The target is a VOC domain-containing protein from Pseudomonadota: MAAKVHHVGISVPDLDRAVKFFADVFGVTSAKVESDEVRNLYLEFENFTLQITEDPGRLYGETFGRLDHIAITVDDLDTTVQRLQDHDVAMVWEKPVRVGDVRCNFTRRQGGVGVVFQLSDEHGATHPSQEFHPGMMTDLIEEP

The starting binder is a nanobody, numbered sequentially along its chain: EVQLVESGGGLVQAGGSLRLSCVASGIDIGGYTLAWYRQPPGNERDWVATIIASYIVYADSVKGRFTVSRDNAKNTLYLQMNSLEPEDTATYYCWDDDTDIWGQGTLVTVSS

Modelled complex:
């Protein structure tokens, strides 16, 4: 059984600010765009993907973003869920749910290790990577 | 003391729209996981939609017709229901995962 981190998810109130921050500070210029009812941008580091979701409705306090979840791809979702439940970690749904093209479930925040895990045994559909720079961020945001 | 109070239910004709509200006290709705469920008359409770982490996920039966949103200034979760069908008739509940608290429910009746 192998588990791999698929992505780390954060939410931000302002996607332009967040993308500029990661571009300026860490030099990340490659991204994938996924548009559903929520604007998502996947920043591609050399060894992992950071999902950034614009959600001005969340509480951020004095921060301009917050950790949402860690997405982990596992060999067998049902087996992994059973092991989580054996360790008293509850799941959000009784059965897997499709989020986009991916069958997944999430751990409940209550009673876990202090972070929400998104678990899937499928690889999701992804859009091709795009190169961009800060002046192009508005166009990315306006592409639902 | 955590409370969730739903409102906005009523009688509506098929094809119509309603907006339900869930006002929270004792918690901030800008947290991690909130959901809407519904219980049709004489049936078991069905999942409708969940906000979790950065995701909003809908049951297949309502996708494209229902929209969840929230307003932190009013500490309120909303369910906008469009293109209502008689099968949507149910008592609608909001639920907070962190506390496992349910609201009292608000009845939606969709007539033919």
């Amino acid at each position: 059984m192998a588990a791999k981190v698929h992505h780390v998810g954060i939410s931000v109130p302002d996607l332009d600010r967040a993308v500029k921050f990661f571009a300026d500070v860490f030099g990340v210029t490659s991204a994938k765009v996924e548009s559903d009812e929520v604007r998502n941008l996947y920043l591609e580091f050399e060894n992992f993907t950071l999902q950034i979701t614009e959600d001005p409705g969340r509480l951020y306090g004095e921060t301009f973003g917050r950790l949402d979840h860690i997405a982990i791809t596992v060999d067998d979702l049902d087996t992994t869920v059973q092991r989580l439940q054996d360790h008293d970690v509850a799941m959000v749904w009784e059965k897997p749910v499709r989020v986009g093209d991916v069958r997944c479930n999430f751990t409940r925040r209550q009673g876990g290790v202090g972070v929400v895990f998104q678990l899937s045994d499928e690889h999701g559909a992804t859009h091709p990577s795009q190169e961009f720079h800060p002046g192009m961020m508005t166009d990315l945001i306006e592409e639902p | 003391e955590v409370q969730l109070v739903e409102s906005g239910g009523g009688l509506v004709q098929a094809g119509g729209s309603l907006r339900l509200s869930c006002v929270a006290s004792g918690i901030d709705i800008g947290g991690y996981t909130l959901a809407w469920y519904r219980q049709p008359p004489g049936n078991e409770r069905d999942w409708v939609a969940t906000i979790i982490a950065s995701y909003i996920v809908y049951a297949d039966s309502v996708k494209g017709r229902f929209t969840v949103s929230r307003d932190n200034a009013k500490n309120t979760l909303y369910l906008q229901m469009n293109s209502l069908e008689p099968e949507d008739t149910a008592t609608y509940y909001c639920w907070d995962d962190d506390t496992d608290i349910w609201g009292q429910g608000t009845l939606v009746t969709v007539s033919s």

All structures and binding outcomes here are predictions from modeled complexes, not measurements.

The first candidate pairs the binder edits Tyr32Leu and Tyr55Asp, and predicted binding holds. In CDR1, Leu32 gives up the tyrosine's contact with target Arg109. In CDR2, Asp55 loses hydrogen bonds to target His7, Gln51, His69 and Gln118 and only grazes Val99 and Phe106. The contacts do not explain why this costs so little. The starting design remains the template for further edits.

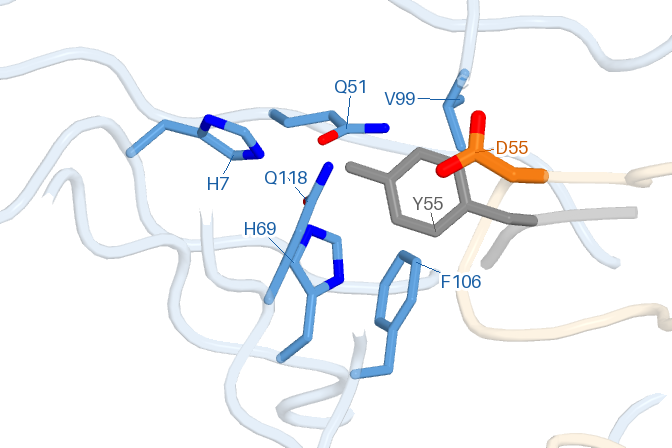
Tyr55Asp, with the old side chain in gray, the new in orange, and target residues including Gln51, His69 and Phe106 in blue. The close-ups each come from a single predicted structure, whose polar contacts are dashed; the discussion ignores those that don't recur across predictions.

Ile52Phe, Ser54Gln and Val57Trp may render the binder far less potent than the template. No reliable pose emerges. In the template, Ile52 lies against target Val92 and Phe106, Ser54 hydrogen-bonds to Asp68, and Val57 meets Trp93 and Val99. Enlarging all three plausibly overcrowds CDR2.

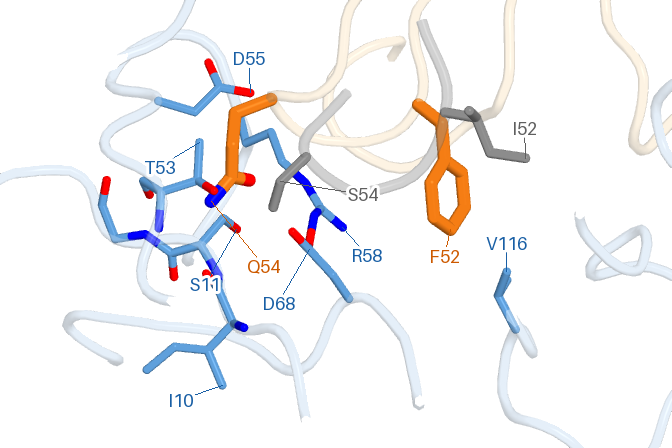
Ser54Gln and Ile52Phe laid onto the template's pose, near target Thr53, Asp68 and Val116.

With Val57Trp and Asp100Glu, the interface is likely on a par with the template's. Trp57 keeps target Trp93 and trades Val99 for Cys104 and Phe106, while Glu100 in CDR3 reaches a salt bridge with target Arg108. Binder Ser54 loses its hydrogen bonds to target Asp68, perhaps offsetting those gains. Tryptophan can apparently fit at 57, but neither edit is kept.

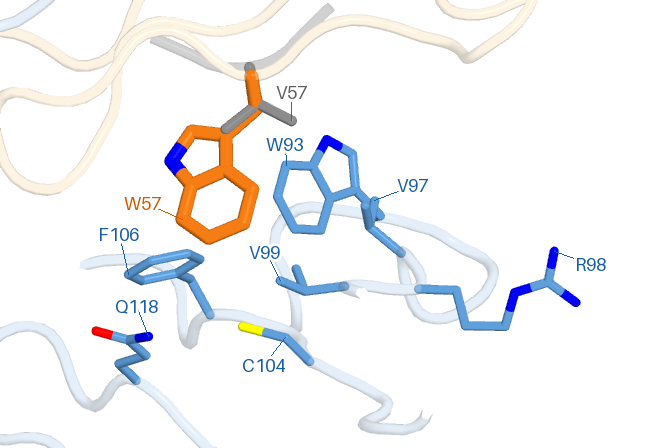
Val57Trp beside target Trp93, Val99, Cys104 and Phe106.

Once Val57Glu and Asp98Glu are in the sequence, predicted affinity is far lower, and the binder cannot be placed with confidence. Glu57 brings a charge to where valine covers target Trp93 and Val99. That seems a likelier cause than lengthening Asp98, the CDR3 partner of target Arg109, though neither edit is tested alone.

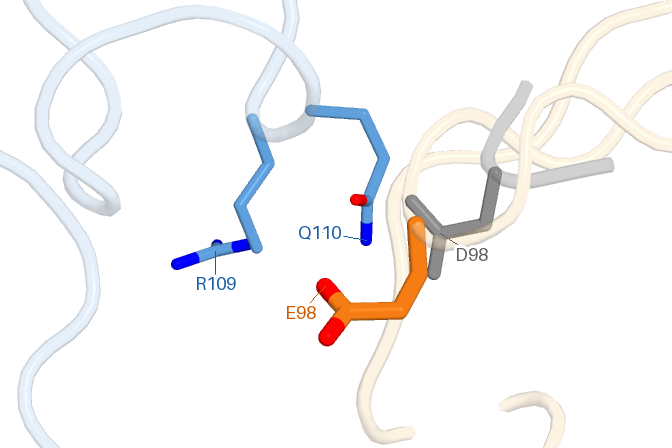
Asp98Glu with target Arg109 and Gln110.

The predicted effect of Ala53Pro and Ser54Ala on binding is positive. Pro53 stays against target Asp68, while Ala54 exchanges serine's hydrogen bonds to that residue for a backbone bond to target Asn40. Binder Ile56 and Val57 gain contacts with target Glu37 and Val97, respectively. Proline may stiffen CDR2 in a suitable shape. This candidate becomes the template.

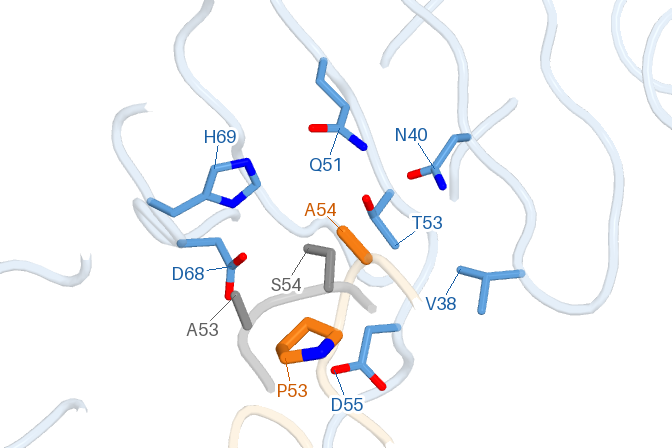
Ser54Ala and Ala53Pro among target Asn40, Thr53, Asp68 and His69.

For the Asp28Thr and Gly31Arg candidate, binding probably persists unchanged. Binder position 28 stays at the fringe of the interface, and Arg31 rests against target Leu59 in place of glycine's backbone bond to target Asp55. This looks like an even trade in CDR1, and the template stands.

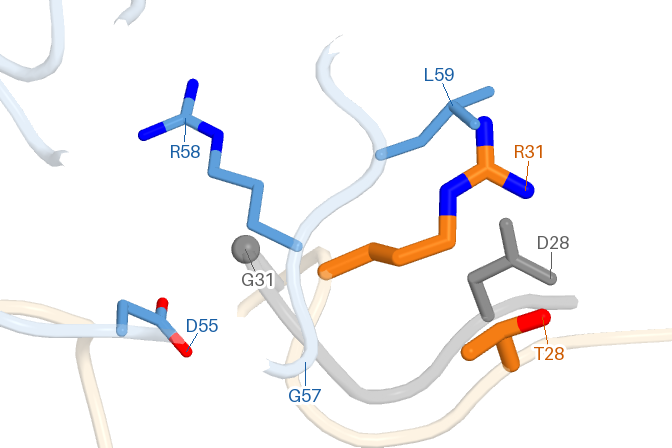
Gly31Arg and Asp28Thr near target Asp55, Gly57, Arg58 and Leu59.

Next come Pro53Gln, Tyr55Val and Asp97Glu, and predicted binding worsens. Gln53 hydrogen-bonds to target Asp68 and His69, and Glu97 retains the salt bridge to target Arg108. Val55, however, loses the tyrosine's hold on target Tyr42, Gln51, Val99, Phe106 and Gln118, and the pose shifts. The missing ring may contribute, although its earlier replacement by aspartate is tolerated.

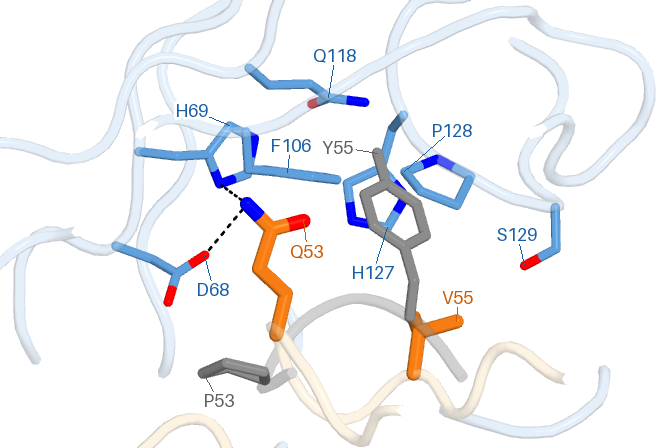
Pro53Gln and Tyr55Val with target Asp68, His69, Phe106 and Gln118.

Gly30Asp, Pro53Gly and Ala54Gly are expected to leave the binder about as potent as the template. Asp30 forms salt bridges with target Arg58 and Arg66, while the glycines give up the contact with target Asp68 and the bond to Asn40. Better charge pairing in CDR1 may balance a looser CDR2. The edits are not carried forward.

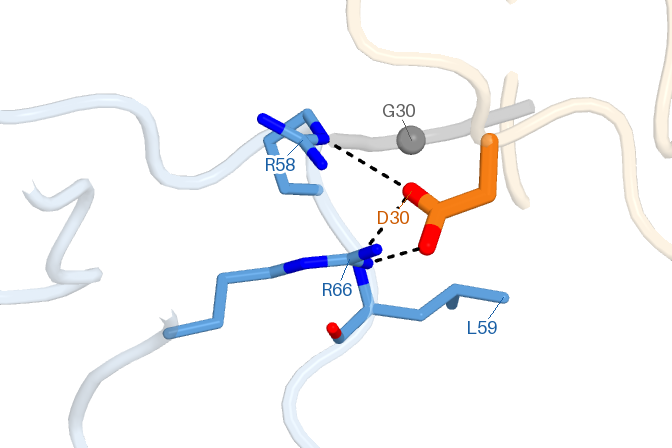
Gly30Asp by target Arg58, Leu59 and Arg66, with the old binder laid onto the new pose.

The interface with Pro53Lys, Ala54Leu and Trp95Glu is likely far worse than the template's. With no dependable pose, the cause is uncertain. Lysine and leucine may be hard to seat where compact residues meet target Asp68 and Asn40. Trp95 only brushes target Arg108, but its ring could help support the binder's own CDR3.

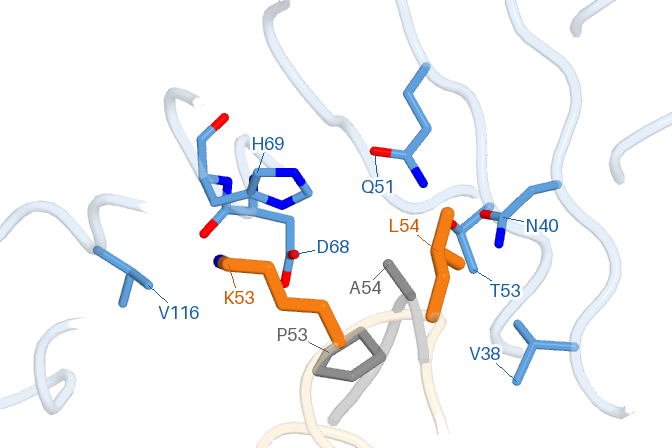
Pro53Lys and Ala54Leu laid onto the template's pose, near target Asn40, Asp68 and His69.

Once Ile27Asn and Asp98Ile are in place, computed affinity is essentially unchanged. Binder position 27 makes no lasting contact either way. Ile98 loses the salt bridge to target Arg109 and bonds through its backbone to target Gln110, suggesting that the bridge is dispensable. The template stays.

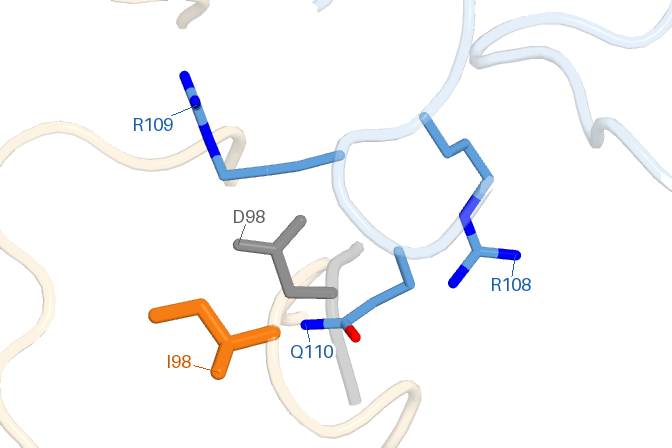
Asp98Ile beside target Arg108, Arg109 and Gln110.

The modeled effect of Asp28Asn, Gly31Asp and Ile56Pro on binding is negative. Asn28 remains peripheral, and Asp31 gains salt bridges to target Arg58 and Arg66. But the pose shifts, and CDR2 loses contacts with target Glu37, Asn40, Asp68 and Gln118. Proline at 56 may distort the backbone enough to outweigh the new charge pairs.

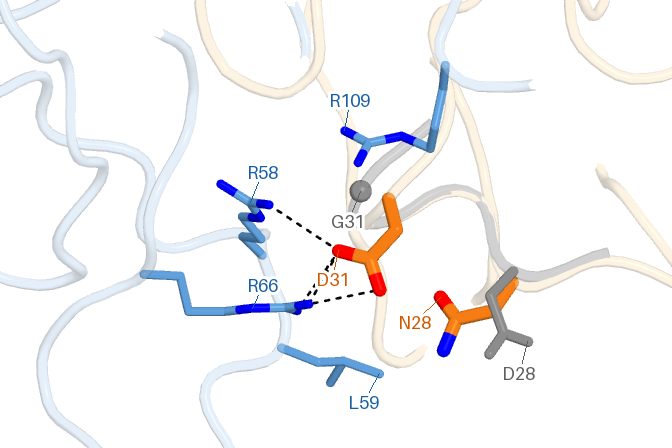
Gly31Asp and Asp28Asn by target Arg58, Leu59 and Arg66, with the old binder laid onto the new pose.

For the Gly30Pro and Tyr55Ser candidate, binding probably deteriorates. Pro30 settles against target Leu59, and binder Tyr32 picks up target Arg58 and Arg66. Ser55 only skims target Val99, losing the ring's packing and its hydrogen bonds to Tyr42, Gln51 and Gln118. Binder Ile56 and Tyr58 also shed contacts, so a wider loosening of CDR2 may be responsible.

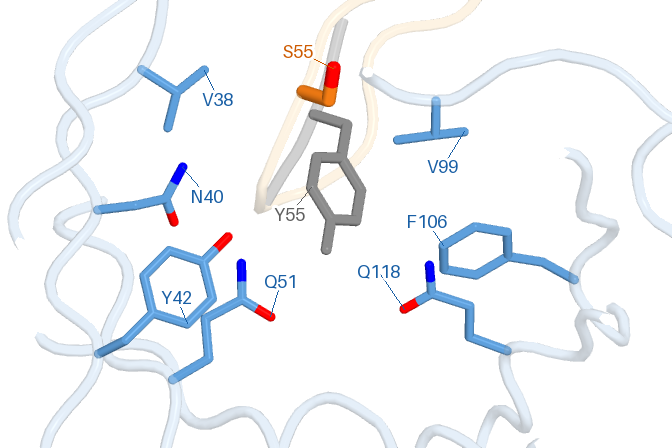
Tyr55Ser among target Tyr42, Gln51, Val99, Phe106 and Gln118.

The next edits are Pro53Phe and Asp97Leu, and predicted binding improves. Phe53 keeps target Asp68 and extends to His69, Phe106 and Val116. Leu97 gives up a salt bridge to target Arg108 but retains the backbone bond and adds contact with target Val92. Both plausibly bury more nonpolar surface, and their shares cannot be separated. Both enter the template.

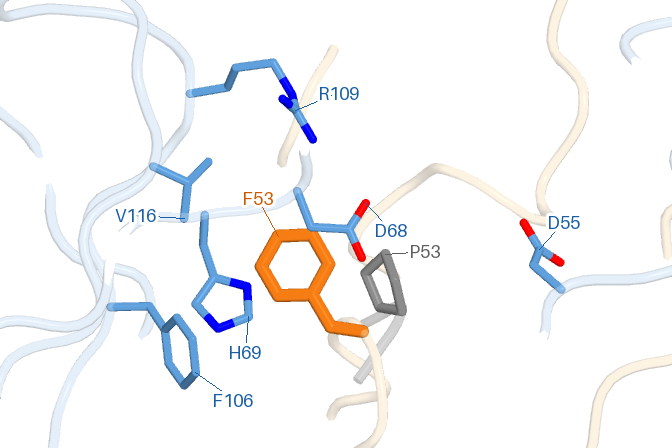
Pro53Phe with target Asp68, His69, Phe106 and Val116.

Gly31Asn, Ala54Gly and Ile56Lys are predicted to make the binder less potent than this template. Asn31 engages target Leu59, but Gly54 loses alanine's packing against target Asn40 and Thr53, and Lys56 forms no salt bridge with nearby target Glu37. Binder Thr50 and Tyr55 also part from target Trp93 and Phe106, respectively. The lost packing probably outweighs the gains.

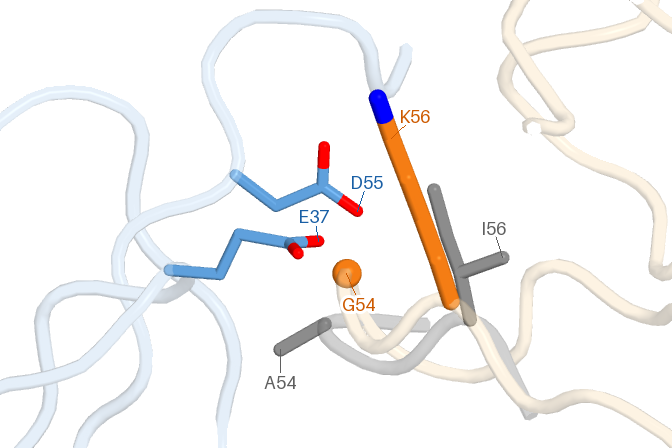
Ala54Gly and Ile56Lys by target Glu37 and Asp55, with the old binder laid onto the new pose.

With Gly31Asp, Tyr32Asp and Thr33Glu, the interface is likely better than the template's. These CDR1 positions start with little target contact. Now Asp31 pairs with target Arg66 and lies against Leu59, while Glu33 pairs with target Arg58, which Asp32 only grazes. The pose shifts, adding a backbone bond from binder Gly30 to target Leu59 and costing Tyr55 its bonds to target Tyr42 and Gln51. Charge complementarity is the probable benefit, and all three edits are kept.

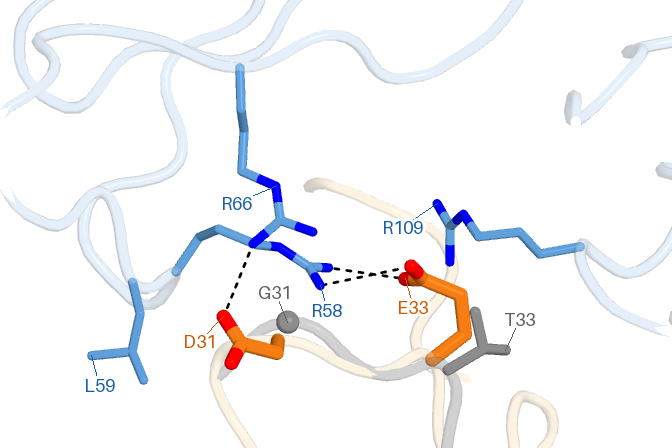
Gly31Asp and Thr33Glu by target Arg58, Leu59 and Arg66, with the old binder laid onto the new pose.

This candidate is the best overall, carrying Gly31Asp, Tyr32Asp, Thr33Glu, Ala53Phe, Ser54Ala and Asp97Leu relative to the start. Its interface is confidently modeled, and its predicted binding is far better than the starting design's.

Its sequence is: EVQLVESGGGLVQAGGSLRLSCVASGIDIGDDELAWYRQPPGNERDWVATIIFAYIVYADSVKGRFTVSRDNAKNTLYLQMNSLEPEDTATYYCWDLDTDIWGQGTLVTVSS

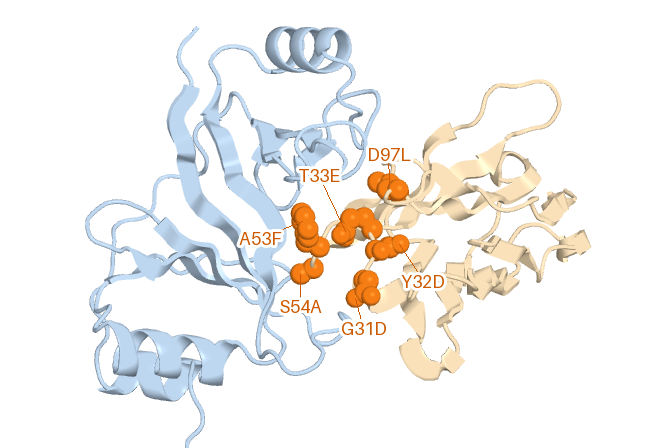
The whole final complex, with the target in pale blue, the binder in pale orange and side chains that differ from the start as orange spheres.

The predictions favor a binder that covers the target's nonpolar strand surface and meets the flanking arginines with acids. Binder Trp47, Thr50, Ile52 and Val57 gather around target Trp93, and an aromatic ring at 53 reaches target His69, Phe106 and Val116. Position 54 does best small, with alanine in the best design. Tyrosine is the safer choice at 55, though not indispensable. Acids at 31 and 33 complement target Arg66 and Arg58, but an acidic CDR1 brings no net gain in the candidates where CDR2 lets go of target Asp68. In CDR3, leucine suits 97 beside target Val92, and Asp100 pairs with target Arg108.

The predictions argue against bulk at 54, charge at 57, proline or lysine at 56, and valine or serine at 55. Each of these cautions rests on combined edits, so none is established for a single position.